# Reshaping a minibinder against an anti-sigma factor antagonist

The target is an anti-sigma factor antagonist from Xanthobacteraceae, or possibly one domain of it. Its site is a mostly helical surface, met here by a 90-residue helical minibinder.

Target: MIQIDRIVEGNVVVTAVRGRLDSSSSPKLDEFLAAAPDDGSIILLDFADLTYISSAGLRVVLKATKLARSSGATLAVCGLIPQVHEVFDVSGFSTLIPIHQSREAALATFT

Starting binder: PTVVEALEEEVRRTGDPVLRAVLTMMREEARSDELTITIVKLTGLLAELYADRSPRTARSLATALRIFAEYGSPRARREARRHLRRLAAM

Co-folded model of the target and the binder:
Amino acid sequence: MIQIDRIVEGNVVVTAVRGRLDSSSSPKLDEFLAAAPDDGSIILLDFADLTYISSAGLRVVLKATKLARSSGATLAVCGLIPQVHEVFDVSGFSTLIPIHQSREAALATFT
Amino acid sequence: PTVVEALEEEVRRTGDPVLRAVLTMMREEARSDELTITIVKLTGLLAELYADRSPRTARSLATALRIFAEYGSPRARREARRHLRRLAAM
């Protein structure tokens, strides 16, 4: 299962995800990210406590990225642990989605 | 041949790191038709996002989609062909 928390920092909506993003848990994040974000806003997915991501989880992140782009918003990711980061690199996500070392680093970039 | 066997041959022939990434996902995750369909959908979405950013990457992903379209289950084939049609229309 996963736990999702939302924290608003100005125009940045931090979405912290804890646990494993697999085919059984990914629908929860998909629903959480279903609404089109406002123009000029930033969605920051904080994966510091994410221990695993499957292709189902990657698809949810990619779908949200496409929705953000079409809405004039930005989606970024932070806090990838090494084994999750490797999945992002192998999948090519690192060139499509801004990746920051930490929530603090990401917020410093956006403010 | 299976999708995995066709992907293995194409990776061996070309050394394409994008195809290797798809092959890795198939080897690690494709335990069912539903999981294979998920990988096809991911591959298609990546191809769309790369189409105007890295045409080379998009072409590699389209090659993976063609392999799914040729060797996949009936549903995987339909899904892959849907994505290929969308890419052709872009």
């Amino acid at each position: 299962m996963i736990q999702i928390d939302r924290i608003v920092e100005g125009n940045v909506v931090v979405t912290a995800v804890r646990g494993r993003l697999d085919s059984s848990s990914s629908p929860k994040l998909d629903e959480f990210l279903a609404a089109a974000p406002d123009d000029g806003s930033i969605i920051l997915l904080d994966f510091a406590d994410l221990t695993y991501i499957s292709s189902a989880g990657l698809r949810v992140v990619l779908k949200a990225t496409k929705l953000a782009r079409s809405s004039g918003a930005t989606l970024a990711v932070c806090g990838l642990i090494p084994q999750v980061h490797e999945v992002f690199d192998v999948s090519g996500f690192s060139t499509l989605i801004p990746i920051h070392q930490s929530r603090e680093a990401a917020l410093a970039t956006f403010t | 041949p299976t999708v995995v066997e066709a992907l293995e041959e194409e990776v061996r022939r070309t050394g394409d790191p994008v195809l290797r990434a798809v092959l890795t996902m198939m080897r690690e995750e494709a335990r069912s038709d539903e999981l294979t369909i998920t990988i096809v959908k991911l591959t298609g979405l990546l191809a769309e996002l790369y189409a105007d950013r890295s045409p080379r990457t998009a072409r590699s992903l389209a090659t993976a989609l063609r392999i799914f379209a040729e060797y996949g289950s009936p549903r995987a084939r339909r899904e892959a062909r849907r994505h290929l049609r969308r890419l052709a229309a872009m």

On the target, Ser54 leads into a helix carrying Ser55, Ala56, Leu58, Arg59, Leu62 and Lys66. Beside it lies a largely nonpolar stretch from Val87 to Leu96. Each design modifies the running best, initially the starting binder. All structures, and all gains, losses and ties, are computational estimates rather than measurements.

## 1. E29M

Glu29, on binder helix 2, lies against target Ser54 and Ser55 and hydrogen-bonds to both the side chain and backbone of Ser55. In a word, the prediction for E29M is worse, and by a wide margin. No reliable pose emerges, probably because methionine cannot replace the carboxylate's hydrogen bonds.

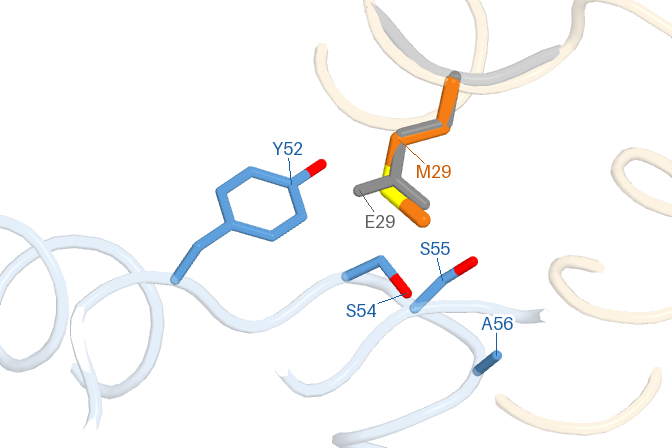
E29M laid onto the earlier pose, with the old side chain gray, the new one orange, and target Tyr52, Ser54, Ser55 and Ala56 blue. Dashes in these pictures mark polar contacts in a single prediction; the description keeps to bonds found in a majority of the models.

## 2. L42P

Leu42, on binder helix 3, nestles among target Ser55, Leu58, Arg59 and Phe93. As a variant of the running best, L42P is predicted to be a far weaker binder. It cannot be placed with confidence. Proline likely disrupts the helix as well as giving up leucine's packing.

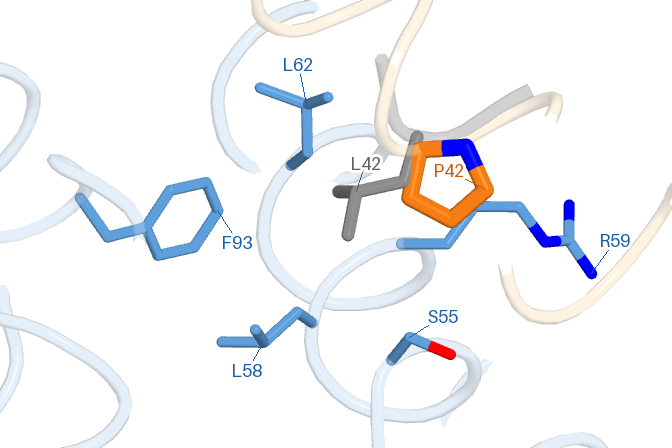
L42P with target Ser55, Leu58, Arg59, Leu62 and Phe93.

## 3. L42H/L45W

Binder Leu42 now changes together with Leu45, which rests on target Leu62 one helical turn along. Under L42H/L45W, modelled binding is much worse. The pose is again uncertain. A polar ring at 42 or a bulky one at 45 could be responsible, and this design cannot separate them.

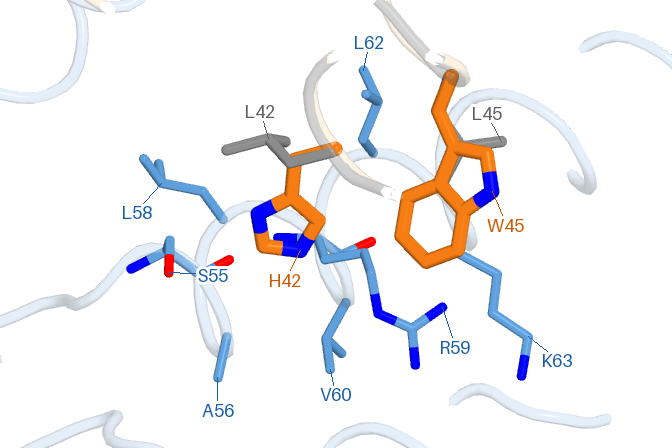
L42H/L45W laid onto the earlier pose, near target Ser55, Leu58, Arg59 and Leu62.

## 4. T57R

Thr57, on binder helix 4, has no persistent contact with the target. Introduced into the binder, T57R improves the predicted affinity and is carried forward. The arginine only grazes target Thr95, but helix 3 contacts shift: binder Leu42 trades target Phe93 for Leu62, while binder Leu45 and Leu49 pick up target Lys63 and Lys66, respectively. The benefit may therefore be partly indirect.

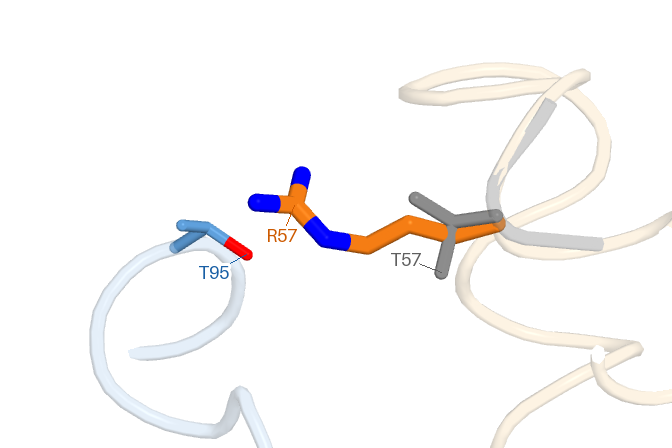
T57R with target Thr95.

## 5. A21D

Ala21, on binder helix 2, sits against target Val90. The A21D variant is expected to bind less well than the running best. Aspartate still meets Val90, so the likely cost is stripping water from a charge beside a nonpolar side chain.

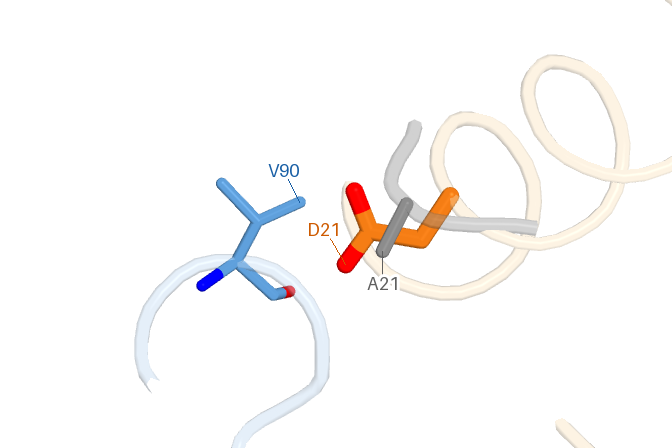
A21D with target Val90.

## 6. L45E

Binder Leu45 now touches target Leu62, Lys63 and Lys66. My summary of the prediction for L45E is much better, and the substitution stays. Glu45 forms a salt bridge with target Arg59, while binder Glu48 loses its bridge to target Lys66 and binder Leu42 leaves target Leu62. An acid plausibly suits this basic patch, especially as binder Lys41 also puts a positive charge near Arg59.

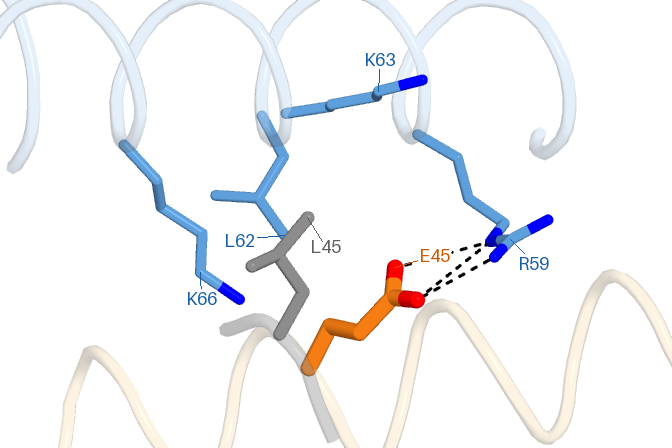
L45E with target Arg59, Leu62, Lys63 and Lys66.

## 7. E29S/K41W

Binder Glu29 hydrogen-bonds to target Ser55, and Lys41, on binder helix 3, lies along target Arg59 despite their like charges. Relative to the running best, E29S/K41W is a far weaker binder by prediction. There is no dependable pose to inspect. Serine may be too short to reach Ser55, though the tryptophan could also contribute.

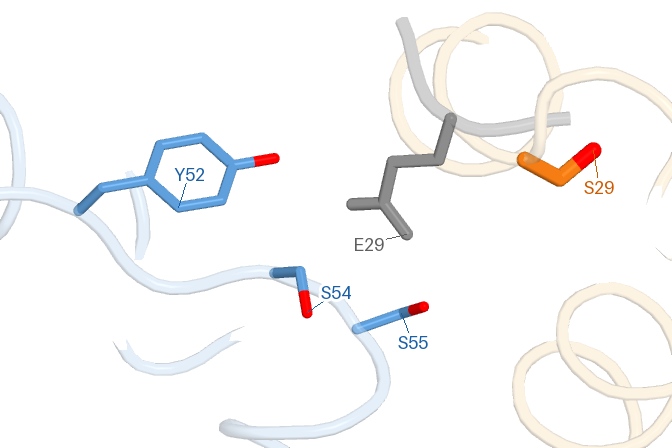
E29S with target Tyr52, Ser54 and Ser55.

## 8. L49A

Leu49, on binder helix 3, contacts target Leu96 at this stage. With L49A, computed binding is better, and this becomes the running best. The alanine merely brushes target Leu62. A smaller side chain might let the helix settle more comfortably, but the contacts do not explain the gain.

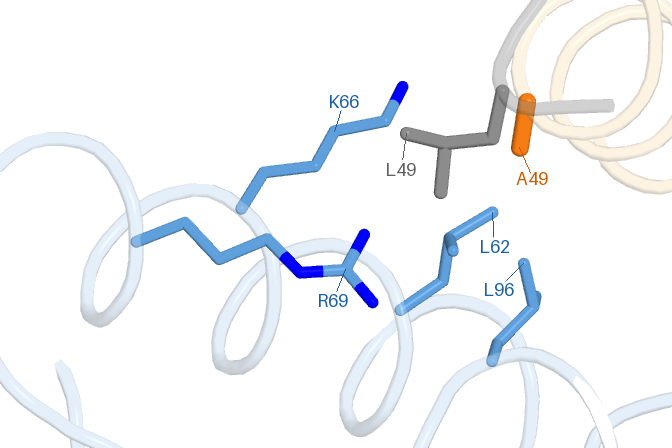
L49A with target Leu62, Lys66, Arg69 and Leu96.

## 9. T38Q/Y50A

On binder helix 3, Thr38 rests on target Ser55 and Ala56. Binder Tyr50 covers target Gly92 and Leu96 and hydrogen-bonds to the backbone from Ser91 to Phe93. Introducing T38Q/Y50A leaves predicted affinity about the same, so neither substitution is kept. Gln38 hydrogen-bonds to target Arg59 and binder Leu46 gains target Ser91, whereas Ala50 loses steady contact and binder Arg53 leaves target Leu96. Gains and losses may cancel, or both substitutions may matter little.

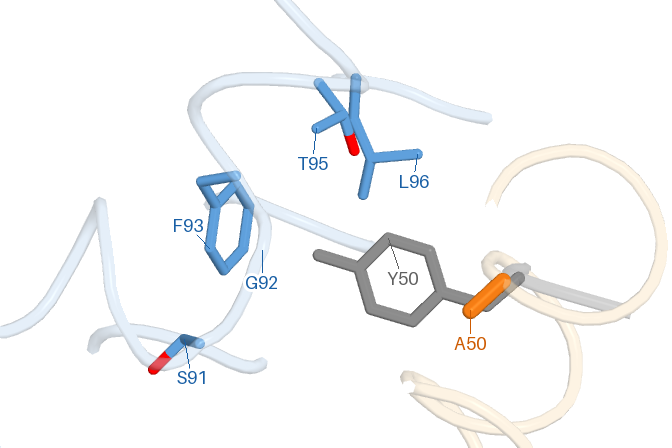
Y50A with target Ser91, Gly92, Phe93, Thr95 and Leu96.

## 10. Y50L

Here binder Tyr50, with its hydrogen bonds to the target backbone, is replaced alone. The Y50L variant is modelled as a better binder than the running best and takes its place. Leucine keeps the packing against target Gly92 and Leu96, and binder Arg57 gains a hydrogen bond to the backbone of target Asp89. I infer that a compact nonpolar side chain serves this patch well without the hydroxyl.

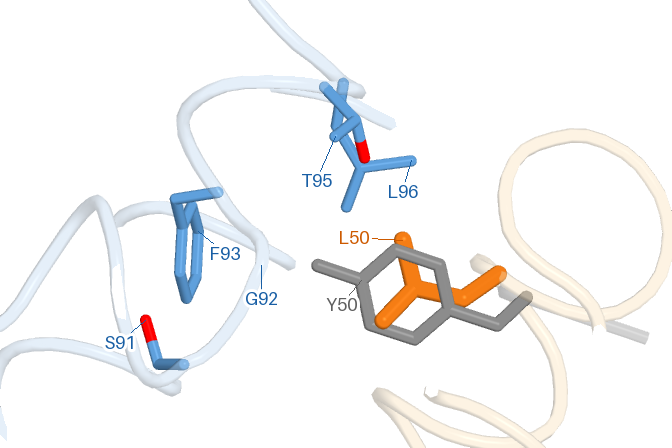
Y50L with target Ser91, Gly92, Phe93, Thr95 and Leu96.

## 11. L42Q

Binder Leu42 currently sits among target Ser55, Leu58 and Arg59. The one-word prediction for L42Q is worse. Glutamine keeps those neighbors and adds a hydrogen bond to the Arg59 backbone, while binder Leu46 loses target Leu62. That bond probably fails to repay the cost of burying an amide.

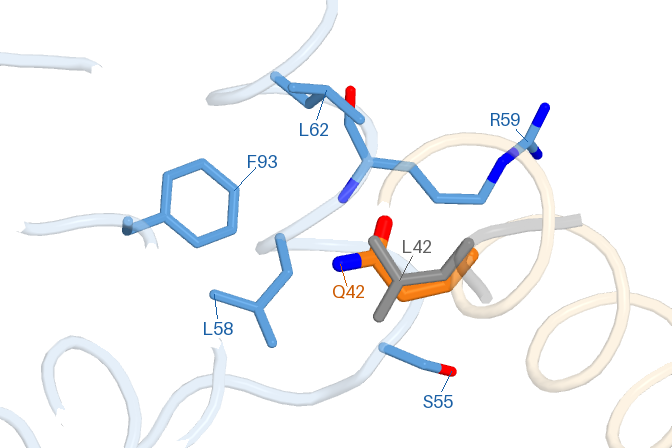
L42Q with target Ser55, Leu58, Arg59, Leu62 and Phe93.

## 12. A21L/R53V

Binder Ala21 now only skims target Val90, and Arg53, on binder helix 3, hydrogen-bonds to the backbone of target Thr95. Compared with the running best, A21L/R53V is predicted to bind more strongly, and both substitutions go forward. Leu21 reaches target Val87, Val90 and Ser91, while Val53 lightly touches target Thr95 and Leu96. Fuller nonpolar packing at 21 is an appealing explanation, but neither substitution is tested alone.

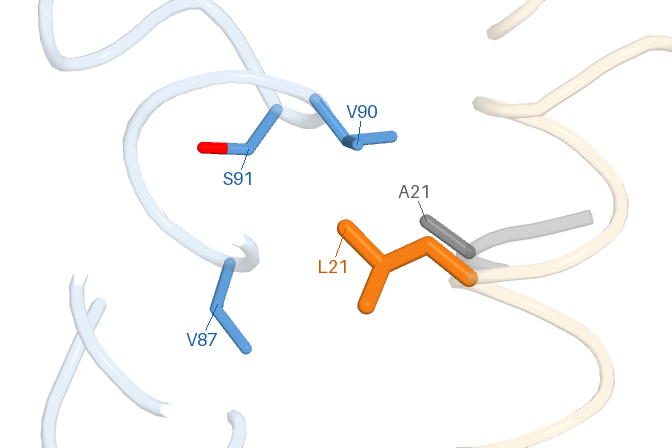
A21L with target Val87, Val90 and Ser91.

## 13. V53W

Binder Val53 makes only glancing contact with target Thr95 and Leu96. Under V53W, expected binding is essentially unaffected, and valine stays. Tryptophan settles on Leu96 as binder Ala49 loses its contact there, so one interaction may simply replace another.

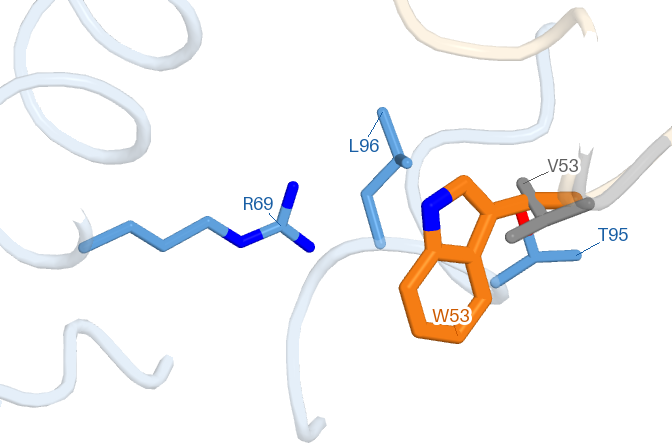
V53W with target Arg69, Thr95 and Leu96.

## 14. M25K

Met25, on binder helix 2, just reaches target Ser55 and Leu58. Placed in the binder, M25K roughly conserves the computed affinity and is not retained. Lysine hydrogen-bonds to the backbone of target Ile53, and binder Glu28 and Glu29 both bond to target Tyr52. These polar contacts perhaps offer little more than the water they displace.

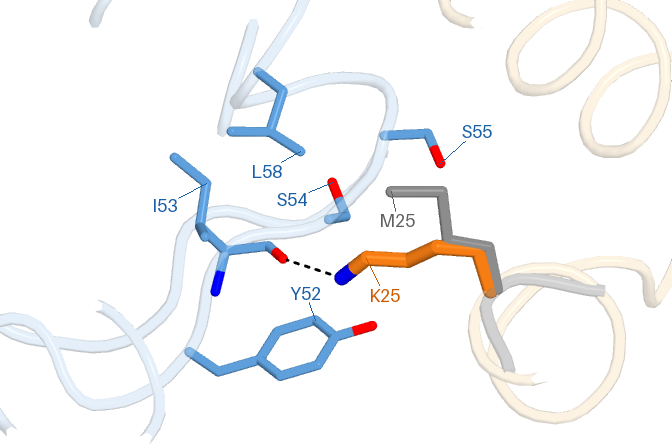
M25K with target Tyr52, Ile53, Ser54, Ser55 and Leu58.

## 15. L42H/L50F

Binder Leu42 contacts target Ser55, Leu58 and Arg59, while binder Leu50 covers target Gly92 and Leu96. The L42H/L50F variant is predicted to be a much poorer binder than the running best. Both rings keep those partners, and Phe50 gains target Ser91 as binder Leu46 loses it. The other results at 42 make me suspect the histidine, although crowding by phenylalanine cannot be excluded.

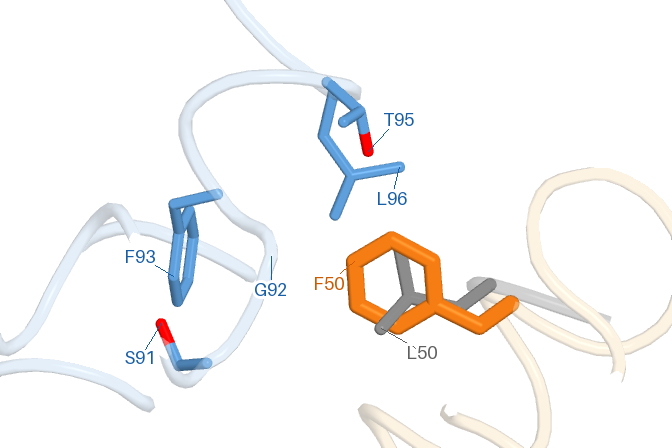
L50F with target Ser91, Gly92, Phe93, Thr95 and Leu96.

## 16. S32T/L35D

Ser32, in a binder loop, has no lasting target contact, and Leu35, on binder helix 3, grazes target Ser23. I would sum up the prediction for S32T/L35D as neutral, and the running best stands. Neither new residue engages the target steadily, which suggests that both positions are peripheral.

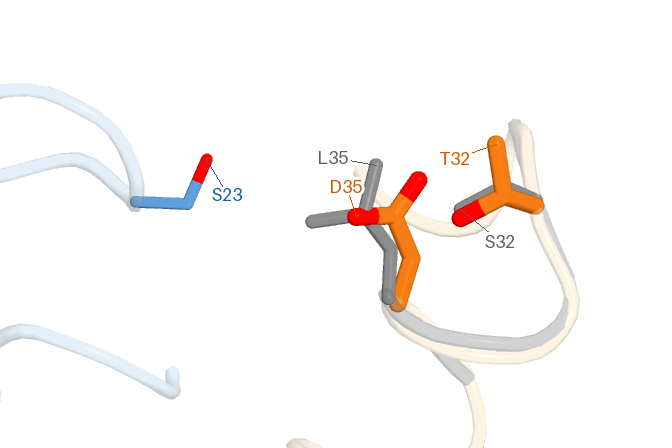
S32T/L35D with target Ser23.

## 17. V53L

Binder Val53, at the fringe of target Thr95 and Leu96, becomes leucine. As a variant of the running best, V53L is modelled as about equally effective and is not adopted. Leucine makes the same faint contacts, consistent with an edge position that gains little from size.

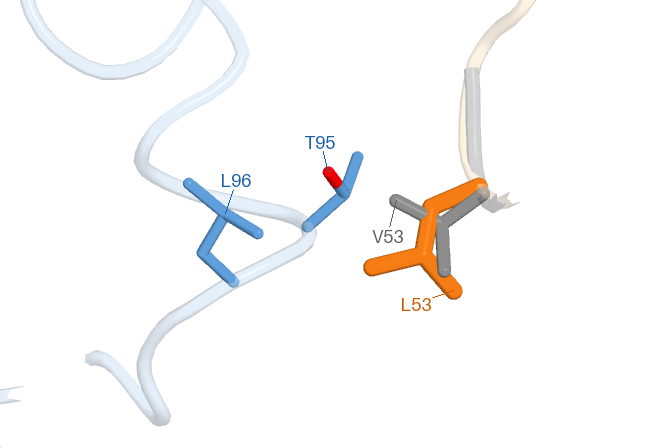
V53L with target Thr95 and Leu96.

## 18. E29F

Binder Glu29 still lies against target Ser54 and hydrogen-bonds to Ser55. Under E29F, predicted binding is worse. Phenylalanine only brushes target Tyr52, which gains a hydrogen bond from binder Glu28. As with methionine, losing the bonds to Ser55 is the likely cause.

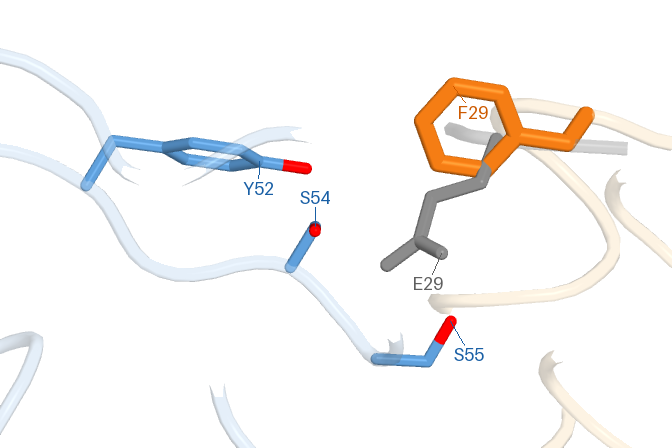
E29F with target Tyr52, Ser54 and Ser55.

## What this target wants

The overall best is design 12, which carries A21L/L45E/L49A/Y50L/R53V/T57R. It has a confidently modelled interface and is predicted to bind far better than the start.

Final binder: PTVVEALEEEVRRTGDPVLRLVLTMMREEARSDELTITIVKLTGELAEALADVSPRRARSLATALRIFAEYGSPRARREARRHLRRLAAM

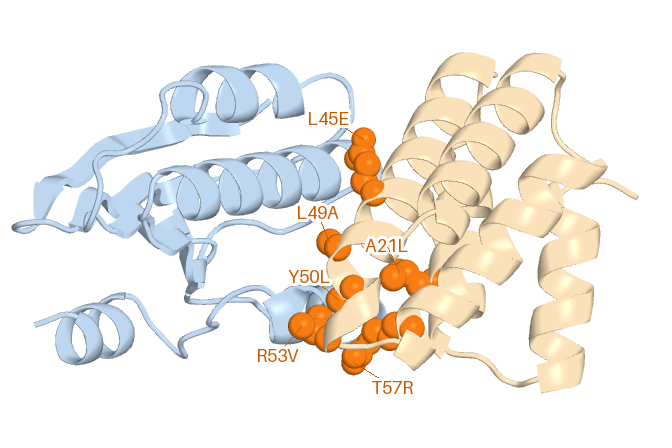
The final complex, with the target pale blue, the binder pale orange and side chains that differ from the start as orange spheres.

Along the target's Ser55 helix, the predictions favor a binder with glutamate at 29 to hydrogen-bond to Ser55, leucine at 42 against Leu58 and its neighbors, and glutamate at 45 to pair with Arg59. Binder Thr38 and Lys41 also touch this helix, and binder Leu46 meets target Ser91 and Phe93, but their preferences are not isolated.

Across the target's nonpolar stretch, the predictions favor leucine at binder position 50 over Gly92 and Leu96, a small alanine at 49, and arginine at 57, which ends up bonded to the backbone of target Asp89 and Val90. Binder Leu21, against target Val87 and Val90, is favored jointly with Val53, while leucine or tryptophan at 53 does about as well as valine.

The predictions argue against replacing binder Glu29 with a nonpolar residue, putting proline or a polar side chain at 42, or placing an acid at 21. Extra hydrogen bonds alone bring no reliable predicted gain, so each side chain is best matched to the polarity of the surface it faces.